A tyrosine sat in a loop at the edge of our site, beside a helical surface that mixed hydrophobic and charged side chains. The target was the archaeal signal recognition particle 19 kDa protein, and the binder was a nanobody. Nothing here was measured experimentally: structures and binding effects alike were computational predictions.

The target sequence: MGHGDDMVIWLANIDAARSRSEGRKLAKGVSLKGPQLKELSKAAHNIGLQSQRESEKKYPKDRANTDAPLDGRITVTKKYSKSKTLKLLADEVRRLRKEKSDQ

The starting nanobody: QVQLVESGGGLVQAGDSLRLSCAASGRTSDIRKMAWFRQAPGKEREFVAAILLIIGVAYYADSVRGRFTISKDNAKNTVNLRMNSLKSEDTAIYYCAASLTYRINGLRPPEQYDYWGQGTQVTVSS

This is the structural model for those sequences.
Amino acid sequence: MGHGDDMVIWLANIDAARSRSEGRKLAKGVSLKGPQLKELSKAAHNIGLQSQRESEKKYPKDRANTDAPLDGRITVTKKYSKSKTLKLLADEVRRLRKEKSDQ
Amino acid sequence: QVQLVESGGGLVQAGDSLRLSCAASGRTSDIRKMAWFRQAPGKEREFVAAILLIIGVAYYADSVRGRFTISKDNAKNTVNLRMNSLKSEDTAIYYCAASLTYRINGLRPPEQYDYWGQGTQVTVSS
């Protein structure tokens, strides 16, 4: 039953092309180039988190910039710290990308 | 392909401690989780402990929580199981297991693990 313990993960949080001031919260070397909500959602499922995509949400620091993209976010079950959750999501997305390219 | 080799088993008395080690070789950078299972005579293989290698988070069976500690050795491809306050009920063959994926059914079912060691015997006498 819901305790309101969901965690918000913005694409900006894990995007290697963003600076930390632009919203990145994971080290650049382990962040993702061109992250997409669909792959984050699949990664969350694969690591045992329930998730919901919100593709039309604008990252808070981008809201005054009409040229900034609608990057979106997912909400996931709060099971680990945000830092650990980002590390797992990035790692699983890289594994999925490698699996797809090996096909 | 990954190979796993356990070591550190032996005969000890109740209340003693042991440290098991599991050395991984082969494509070890692809390993996502490692676990220890055990199998006592006449019983099914049961989950003991697991660790998510990327974030270092550990999980334990209720029967061993507080007594056993699973850990990864830094920069080595070794996972250890420190077993304190051993009981006769801990007597079993202990198996190391590894998986290349995070699977949605968690860490406890043996089917979640792709690679297995040969096992090491732990015998706890009173």
């Amino acid at each position: 039953m819901g305790h309101g313990d969901d965690m918000v993960i913005w694409l900006a949080n894990i995007d290697a092309a963003r600076s930390r001031s632009e919203g990145r919260k994971l080290a650049k070397g382990v962040s993702l180039k061109g992250p997409q909500l669909k792959e984050l959602s699949k990664a969350a499922h694969n690591i045992g988190l329930q998730s919901q995509r919100e593709s039309e949400k604008k990252y808070p620091k981008d809201r005054a910039n009409t040229d900034a993209p609608l990057d979106g976010r997912i909400t996931v079950t709060k099971k680990y710290s945000k830092s650990k959750t980002l590390k797992l999501l990035a790692d699983e997305v890289r594994r999925l990308r490698k699996e797809k390219s090996d096909q | 392909q990954v190979q796993l080799v356990e070591s550190g088993g032996g005969l000890v008395q109740a209340g003693d401690s042991l440290r098991l080690s599991c050395a991984a070789s082969g494509r070890t950078s692809d390993i996502r989780k490692m676990a220890w299972f055990r199998q006592a005579p006449g019983k099914e293989r049961e989950f003991v402990a697991a660790i998510l290698l990327i974030i270092g988070v550990a999980y334990y069976a209720d029967s061993v929580r507080g007594r056993f500690t699973i850990s990864k050795d830094n920069a080595k491809n070794t996972v250890n199981l420190r077993m304190n306050s051993l009981k006769s009920e801990d007597t079993a063959i202990y198996y190391c297991a590894a998986s290349l994926t995070y699977r949605i059914n968690g860490l406890r079912p043996p089917e979640q693990y792709d690679y297995w060691g040969q096992g090491t015997q732990v015998t706890v006498s009173s």

Numbering ran sequentially along each chain, without an antibody scheme. Each design made replacements in the nanobody's parent sequence, meaning the best one so far, and was compared with it.

## Design 1

We began with R32N in CDR1 and I54Y in CDR2, and predicted affinity fell sharply. Both original residues had met target D91, R32 through a salt bridge and I54 through packing. Asparagine removed the charge and tyrosine added bulk, so either could have been responsible. The complex could not be modelled reliably.

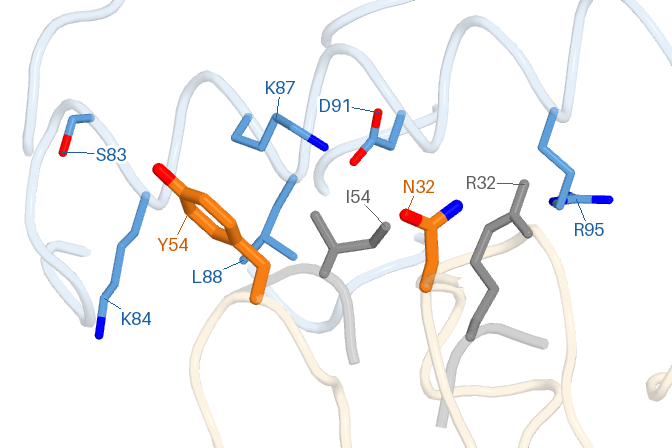
R32N and I54Y near target K87, L88, D91 and R95, with old side chains gray, new ones orange and target residues blue. In every panel, a dashed line is a polar contact in that particular model; the text follows the consensus of the predictions, so the two can differ.

## Design 2

R32K with I55V also brought a large predicted loss. Lysine kept the charge but lacked the broad guanidinium group that had paired with target D91. Valine shortened a CDR2 side chain nestled against target Y80, K84 and L88. With the binding geometry uncertain, neither explanation could be checked.

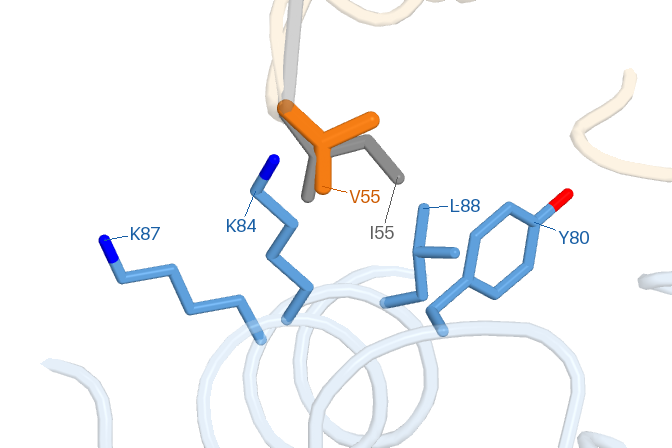
I55V laid onto the parent's pose, beside target Y80, K84 and L88.

## Design 3

L52Y and I55Q, both in CDR2, were expected to reduce affinity greatly. Both original side chains had rested against target Y80. A larger ring and a polar amide may have suited that hydrophobic contact poorly, although no dependable structure emerged.

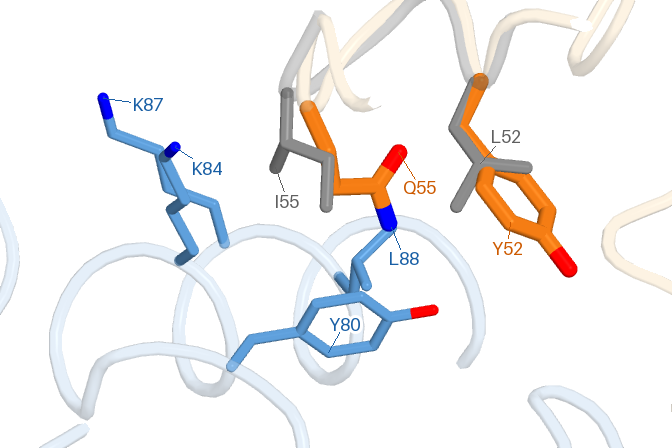
L52Y and I55Q overlaid on the parent's pose, near target Y80, K84 and L88.

## Design 4

Combining I55M with T101D in CDR3 underperformed badly in silico. Methionine offered target Y80, K84 and L88 a flexible chain in place of a branched one. T101 had only grazed target R95, and an aspartate might have paired with that arginine, but the model gave no trustworthy arrangement.

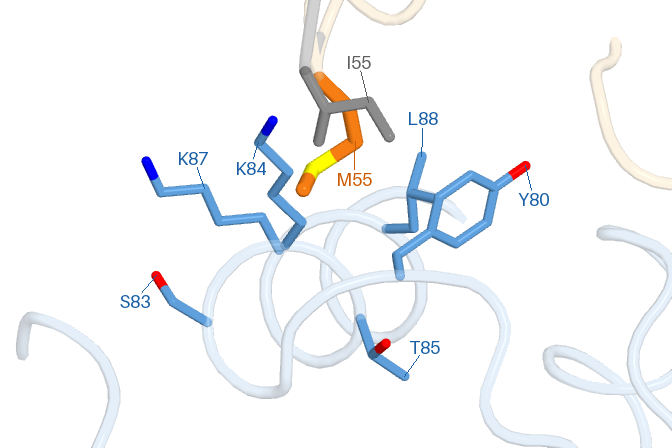
I55M placed on the parent's pose, among target Y80, K84 and L88.

## Design 5

With Y102S and I104S in CDR3, predicted binding was essentially unchanged. Y102 had lain against target I47, L88 and E92 and hydrogen-bonded to D91, whereas serine made only glancing contacts. S104 traded packing against target H45 and N46 for a backbone hydrogen bond with N46. Meanwhile, binder I54 gained contact with target K87 and L88, and binder R103 with N46, perhaps compensating. The starting sequence remained the parent.

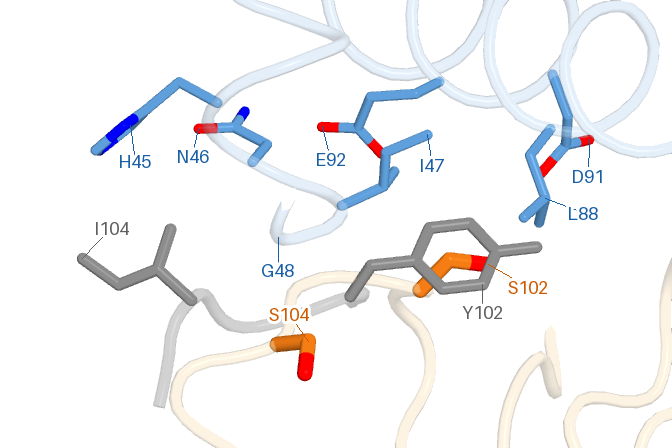
Y102S and I104S near target H45, N46, I47, L88 and D91.

## Design 6

K33R in CDR1 with L52I in CDR2 produced a large predicted gain. Position 33 had no steady target contact before or after, and I52 merely brushed target Y80 and L88, where leucine had leaned on Y80. Elsewhere, binder I104 gained a backbone hydrogen bond with target N46, while binder R32 lost packing against D91 and approached the like-charged R95. These contacts did not readily explain the gain. Both replacements entered the parent sequence.

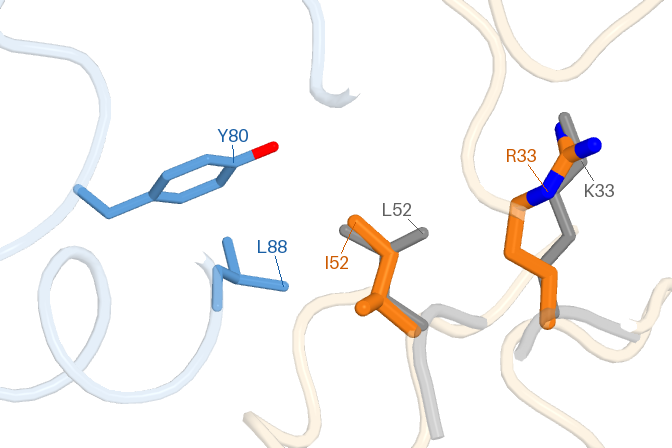
K33R and L52I, shown with target Y80 and L88.

## Design 7

Y102S returned, now with I104Q, and predicted binding was greatly reduced. The tyrosine's packing and hydrogen bond to target D91 were again given up, and a polar side chain replaced the isoleucine beside target H45 and G48. No reliable complex resulted. Since design 5 had tolerated Y102S, the difference may have lain in the glutamine or the new parent.

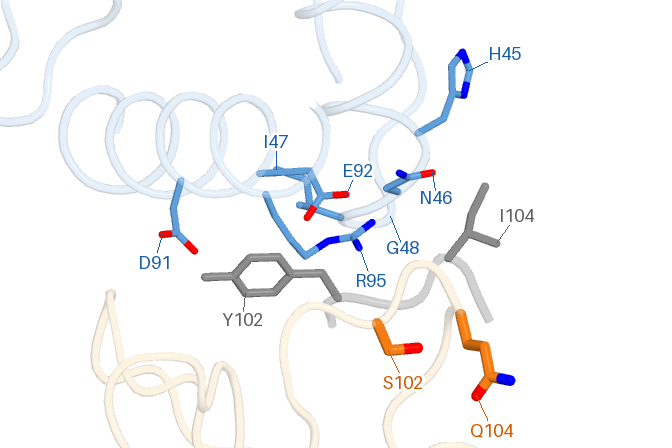
Y102S and I104Q superimposed on the parent's pose, near target H45, N46, I47 and D91.

## Design 8

Next came I54L and V57E in CDR2, and predicted affinity rose. I54 had contacted only target D91, while leucine also reached K87 and L88. V57 had lain against target Y80 and K84; glutamate kept the Y80 contact and formed a salt bridge with K84. Broader packing and a matched charge plausibly outweighed the loss of binder I104's backbone bond to target N46. Both replacements were carried forward.

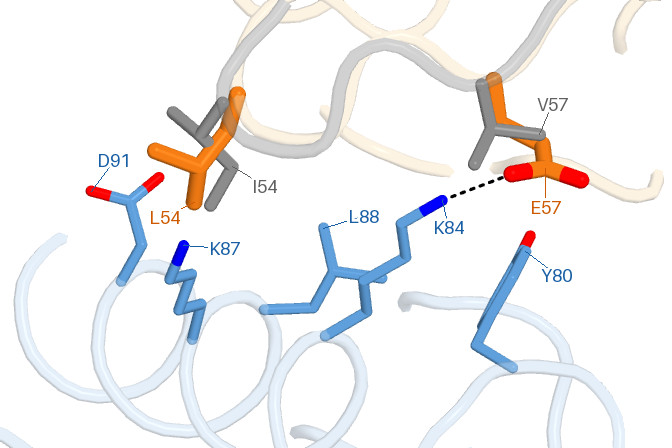
I54L and V57E against target Y80, K84, K87, L88 and D91.

## Design 9

R32Q, Y102K, R103M and I104F together caused a steep predicted loss. Glutamine could not preserve the salt bridge to target D91, and lysine lacked the ring that had covered target I47 and L88. Binder R103 had bonded to target N46 through its backbone, and I104 had touched target I47. Without a credible model, their roles stayed unresolved.

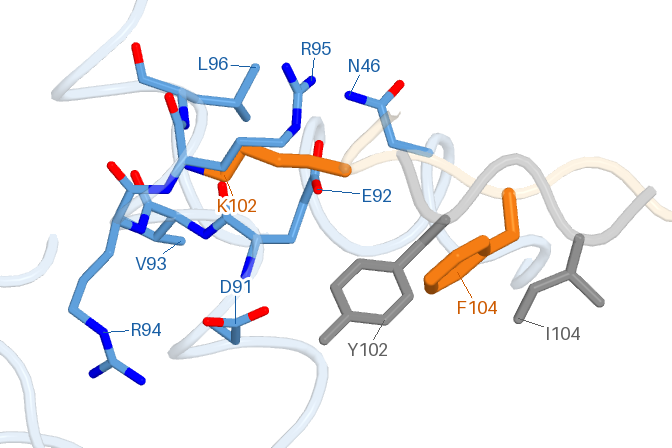
Y102K and I104F laid onto the parent's pose, near target N46, D91, E92 and R95.

## Design 10

I55V with E57V underperformed the parent in silico, though less severely. V55 contacted target K84, K87 and L88 but no longer reached Y80, which binder I52 now met. V57 still lay against target Y80 and K84, without the salt bridge. The result was consistent with a useful charge pair at position 57, though the shorter residue 55 could also have mattered.

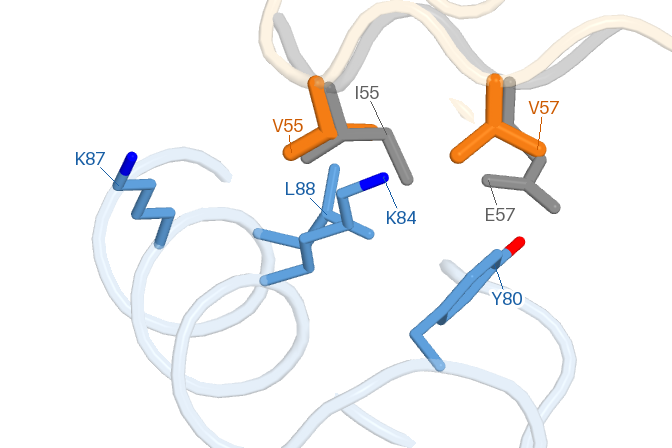
I55V and E57V beside target Y80, K84, K87 and L88.

## Design 11

Predicted affinity fell steeply with R32L, I55F, T101D and Y102L. The two leucines could supply neither the salt bridge nor the side-chain hydrogen bond to target D91. Phenylalanine added bulk by target Y80, and aspartate replaced a threonine resting on target R95. The new contacts could not be established.

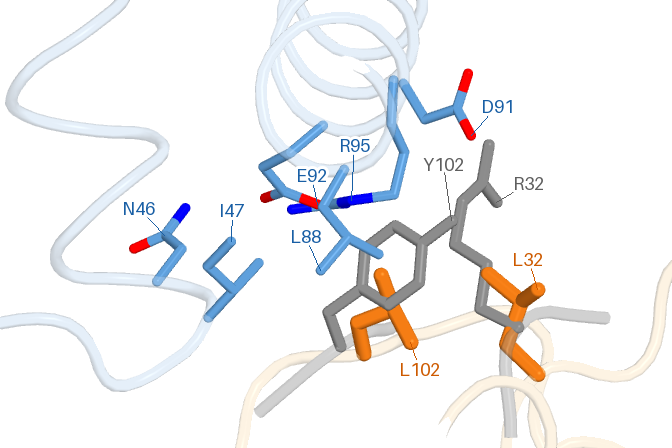
R32L and Y102L near target I47, L88, D91 and R95.

## Design 12

L54F, I55M, Y59H and T101V were expected to reduce affinity substantially. The first two reshaped the aliphatic pair covering target L88. Histidine shortened the CDR2 residue that had hydrogen-bonded to target Y80, and valine removed a hydroxyl near target R95. Poorer fit was plausible, but the binder's placement was uncertain.

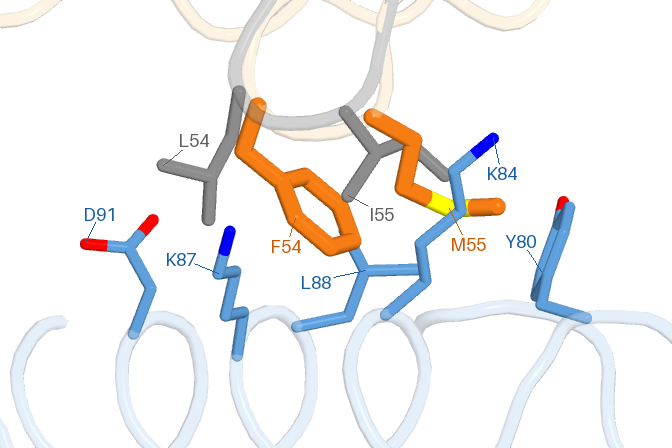
L54F and I55M overlaid on the parent's pose, near target Y80, K84, K87 and L88.

## Design 13

For R27H, R32N, L54Q and T101F, the predicted loss was again large. Histidine might have eased repulsion between CDR1 and target K98. However, asparagine gave up the salt bridge to target D91, glutamine put a polar group by L88, and phenylalanine added bulk near R95. No convincing complex was found.

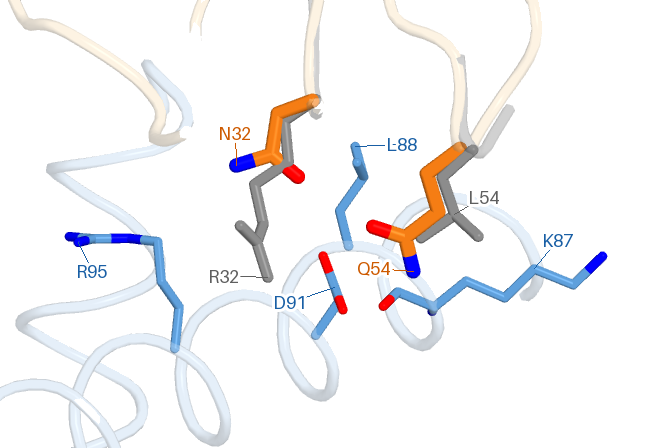
R32N and L54Q placed on the parent's pose, near target K87, L88, D91 and R95.

## Design 14

With I55F and I104W, predicted binding was much reduced. The isoleucines had fitted against target Y80, K84 and L88 on one side and target I47 on the other. Aromatic rings may have been too bulky, although the model was too uncertain to demonstrate a clash.

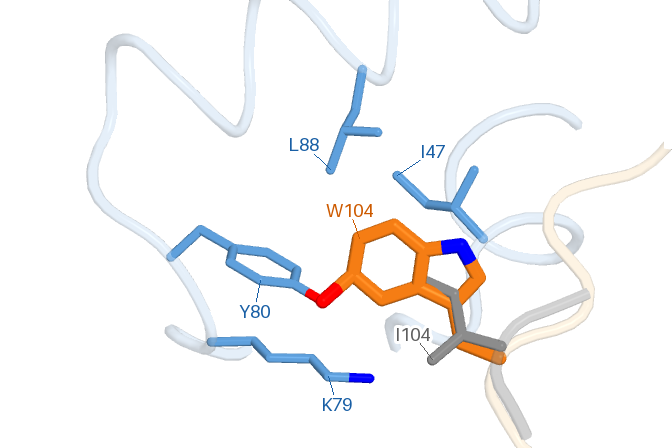
I104W among target I47, K79, Y80 and L88.

## Design 15

D30W in CDR1 with E57R fell far short of the parent in silico. D30 had made only slight contact with target K98. Arginine reversed the charge that had paired with target K84, making repulsion a reasonable suspect, but neither new side chain could be placed reliably.

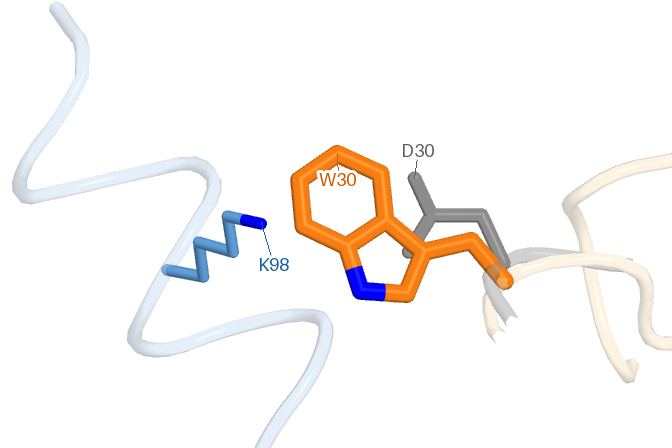
D30W superimposed on the parent's pose, beside target K98.

## Design 16

R27H, I55V, Y102R and I104L led to a large drop in predicted affinity. Arginine replaced the ring over target I47 and L88 and brought positive charge toward target R95. The other replacements altered a like-charge pairing with target K98 and the packing at target Y80 and I47. The modelled complex was too doubtful to separate these effects.

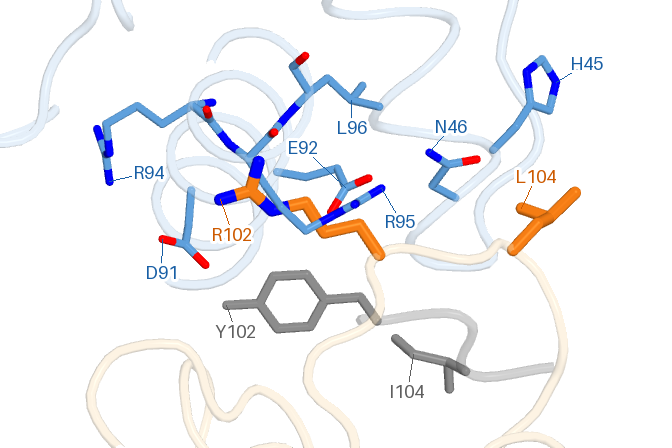
Y102R and I104L laid onto the parent's pose, near target N46, D91, E92 and R95.

## Design 17

G56S and A58T in CDR2, with T101R and G106S in CDR3, were expected to enhance affinity. Positions 56, 58 and 106 had no steady target contact before or after. Like threonine, R101 lay against target R95, but despite their shared charge it also reached E99 to form a salt bridge. Binder R103 and I104 gained backbone hydrogen bonds with target I47, and I104 met G48, while binder Y102 lost contact with E92. The new bridge and the backbone bonds may both have helped, though no replacement was tested alone. All four were kept.

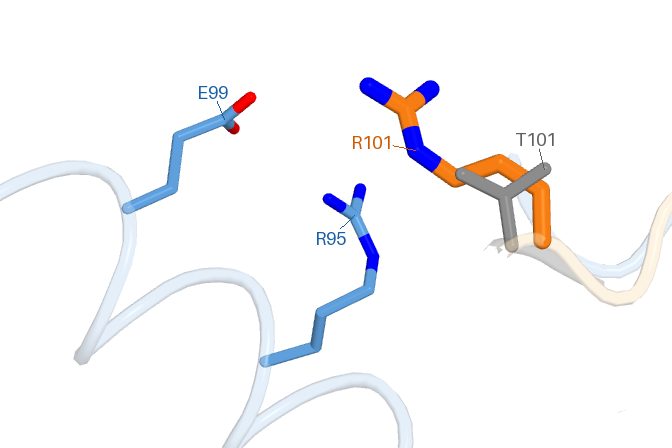
T101R beside target R95 and E99.

## What the predictions favored

Design 17 was the best overall, with a confidently modelled interface and a large predicted gain over the start. It carried K33R, L52I, I54L, G56S, V57E, A58T, T101R and G106S.

Its sequence: QVQLVESGGGLVQAGDSLRLSCAASGRTSDIRRMAWFRQAPGKEREFVAAIILLISETYYADSVRGRFTISKDNAKNTVNLRMNSLKSEDTAIYYCAASLRYRINSLRPPEQYDYWGQGTQVTVSS

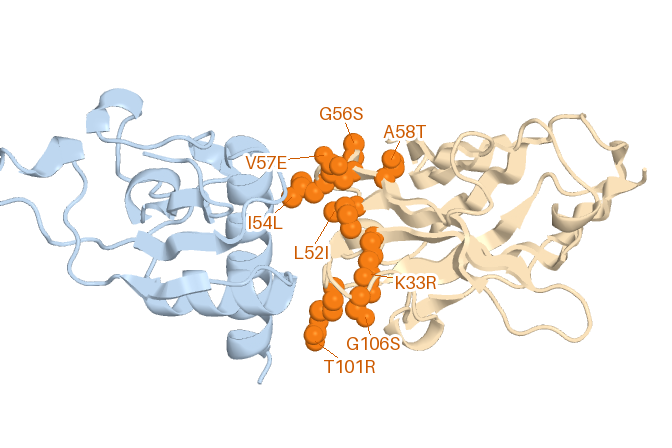
The final complex, with the target pale blue, the binder pale orange and side chains that differ from the start as orange spheres.

Because replacements always came in groups, these preferences remained inferences. The predictions favored aliphatic side chains in CDR2, with L54 and I55 covering target L88 and I55 reaching Y80, which also hydrogen-bonded to binder Y59. Around that patch they favored complementary charges: binder R32 for target D91, E57 for K84, and R101 for E99.

In CDR3, Y102 covered target I47 and L88 and bonded to D91, although serine was tolerated once. The backbone of binder residues 103 and 104 bonded to target I47, with the I104 side chain settled among target I47, L49, K79 and Y80.

What the predictions disfavored was any tested combination that replaced binder R32 or I55, put aromatic bulk at 54 or 104, or placed a positive charge opposite target K84. They favored a compact hydrophobic center, ringed by matched charges and supported by backbone hydrogen bonds.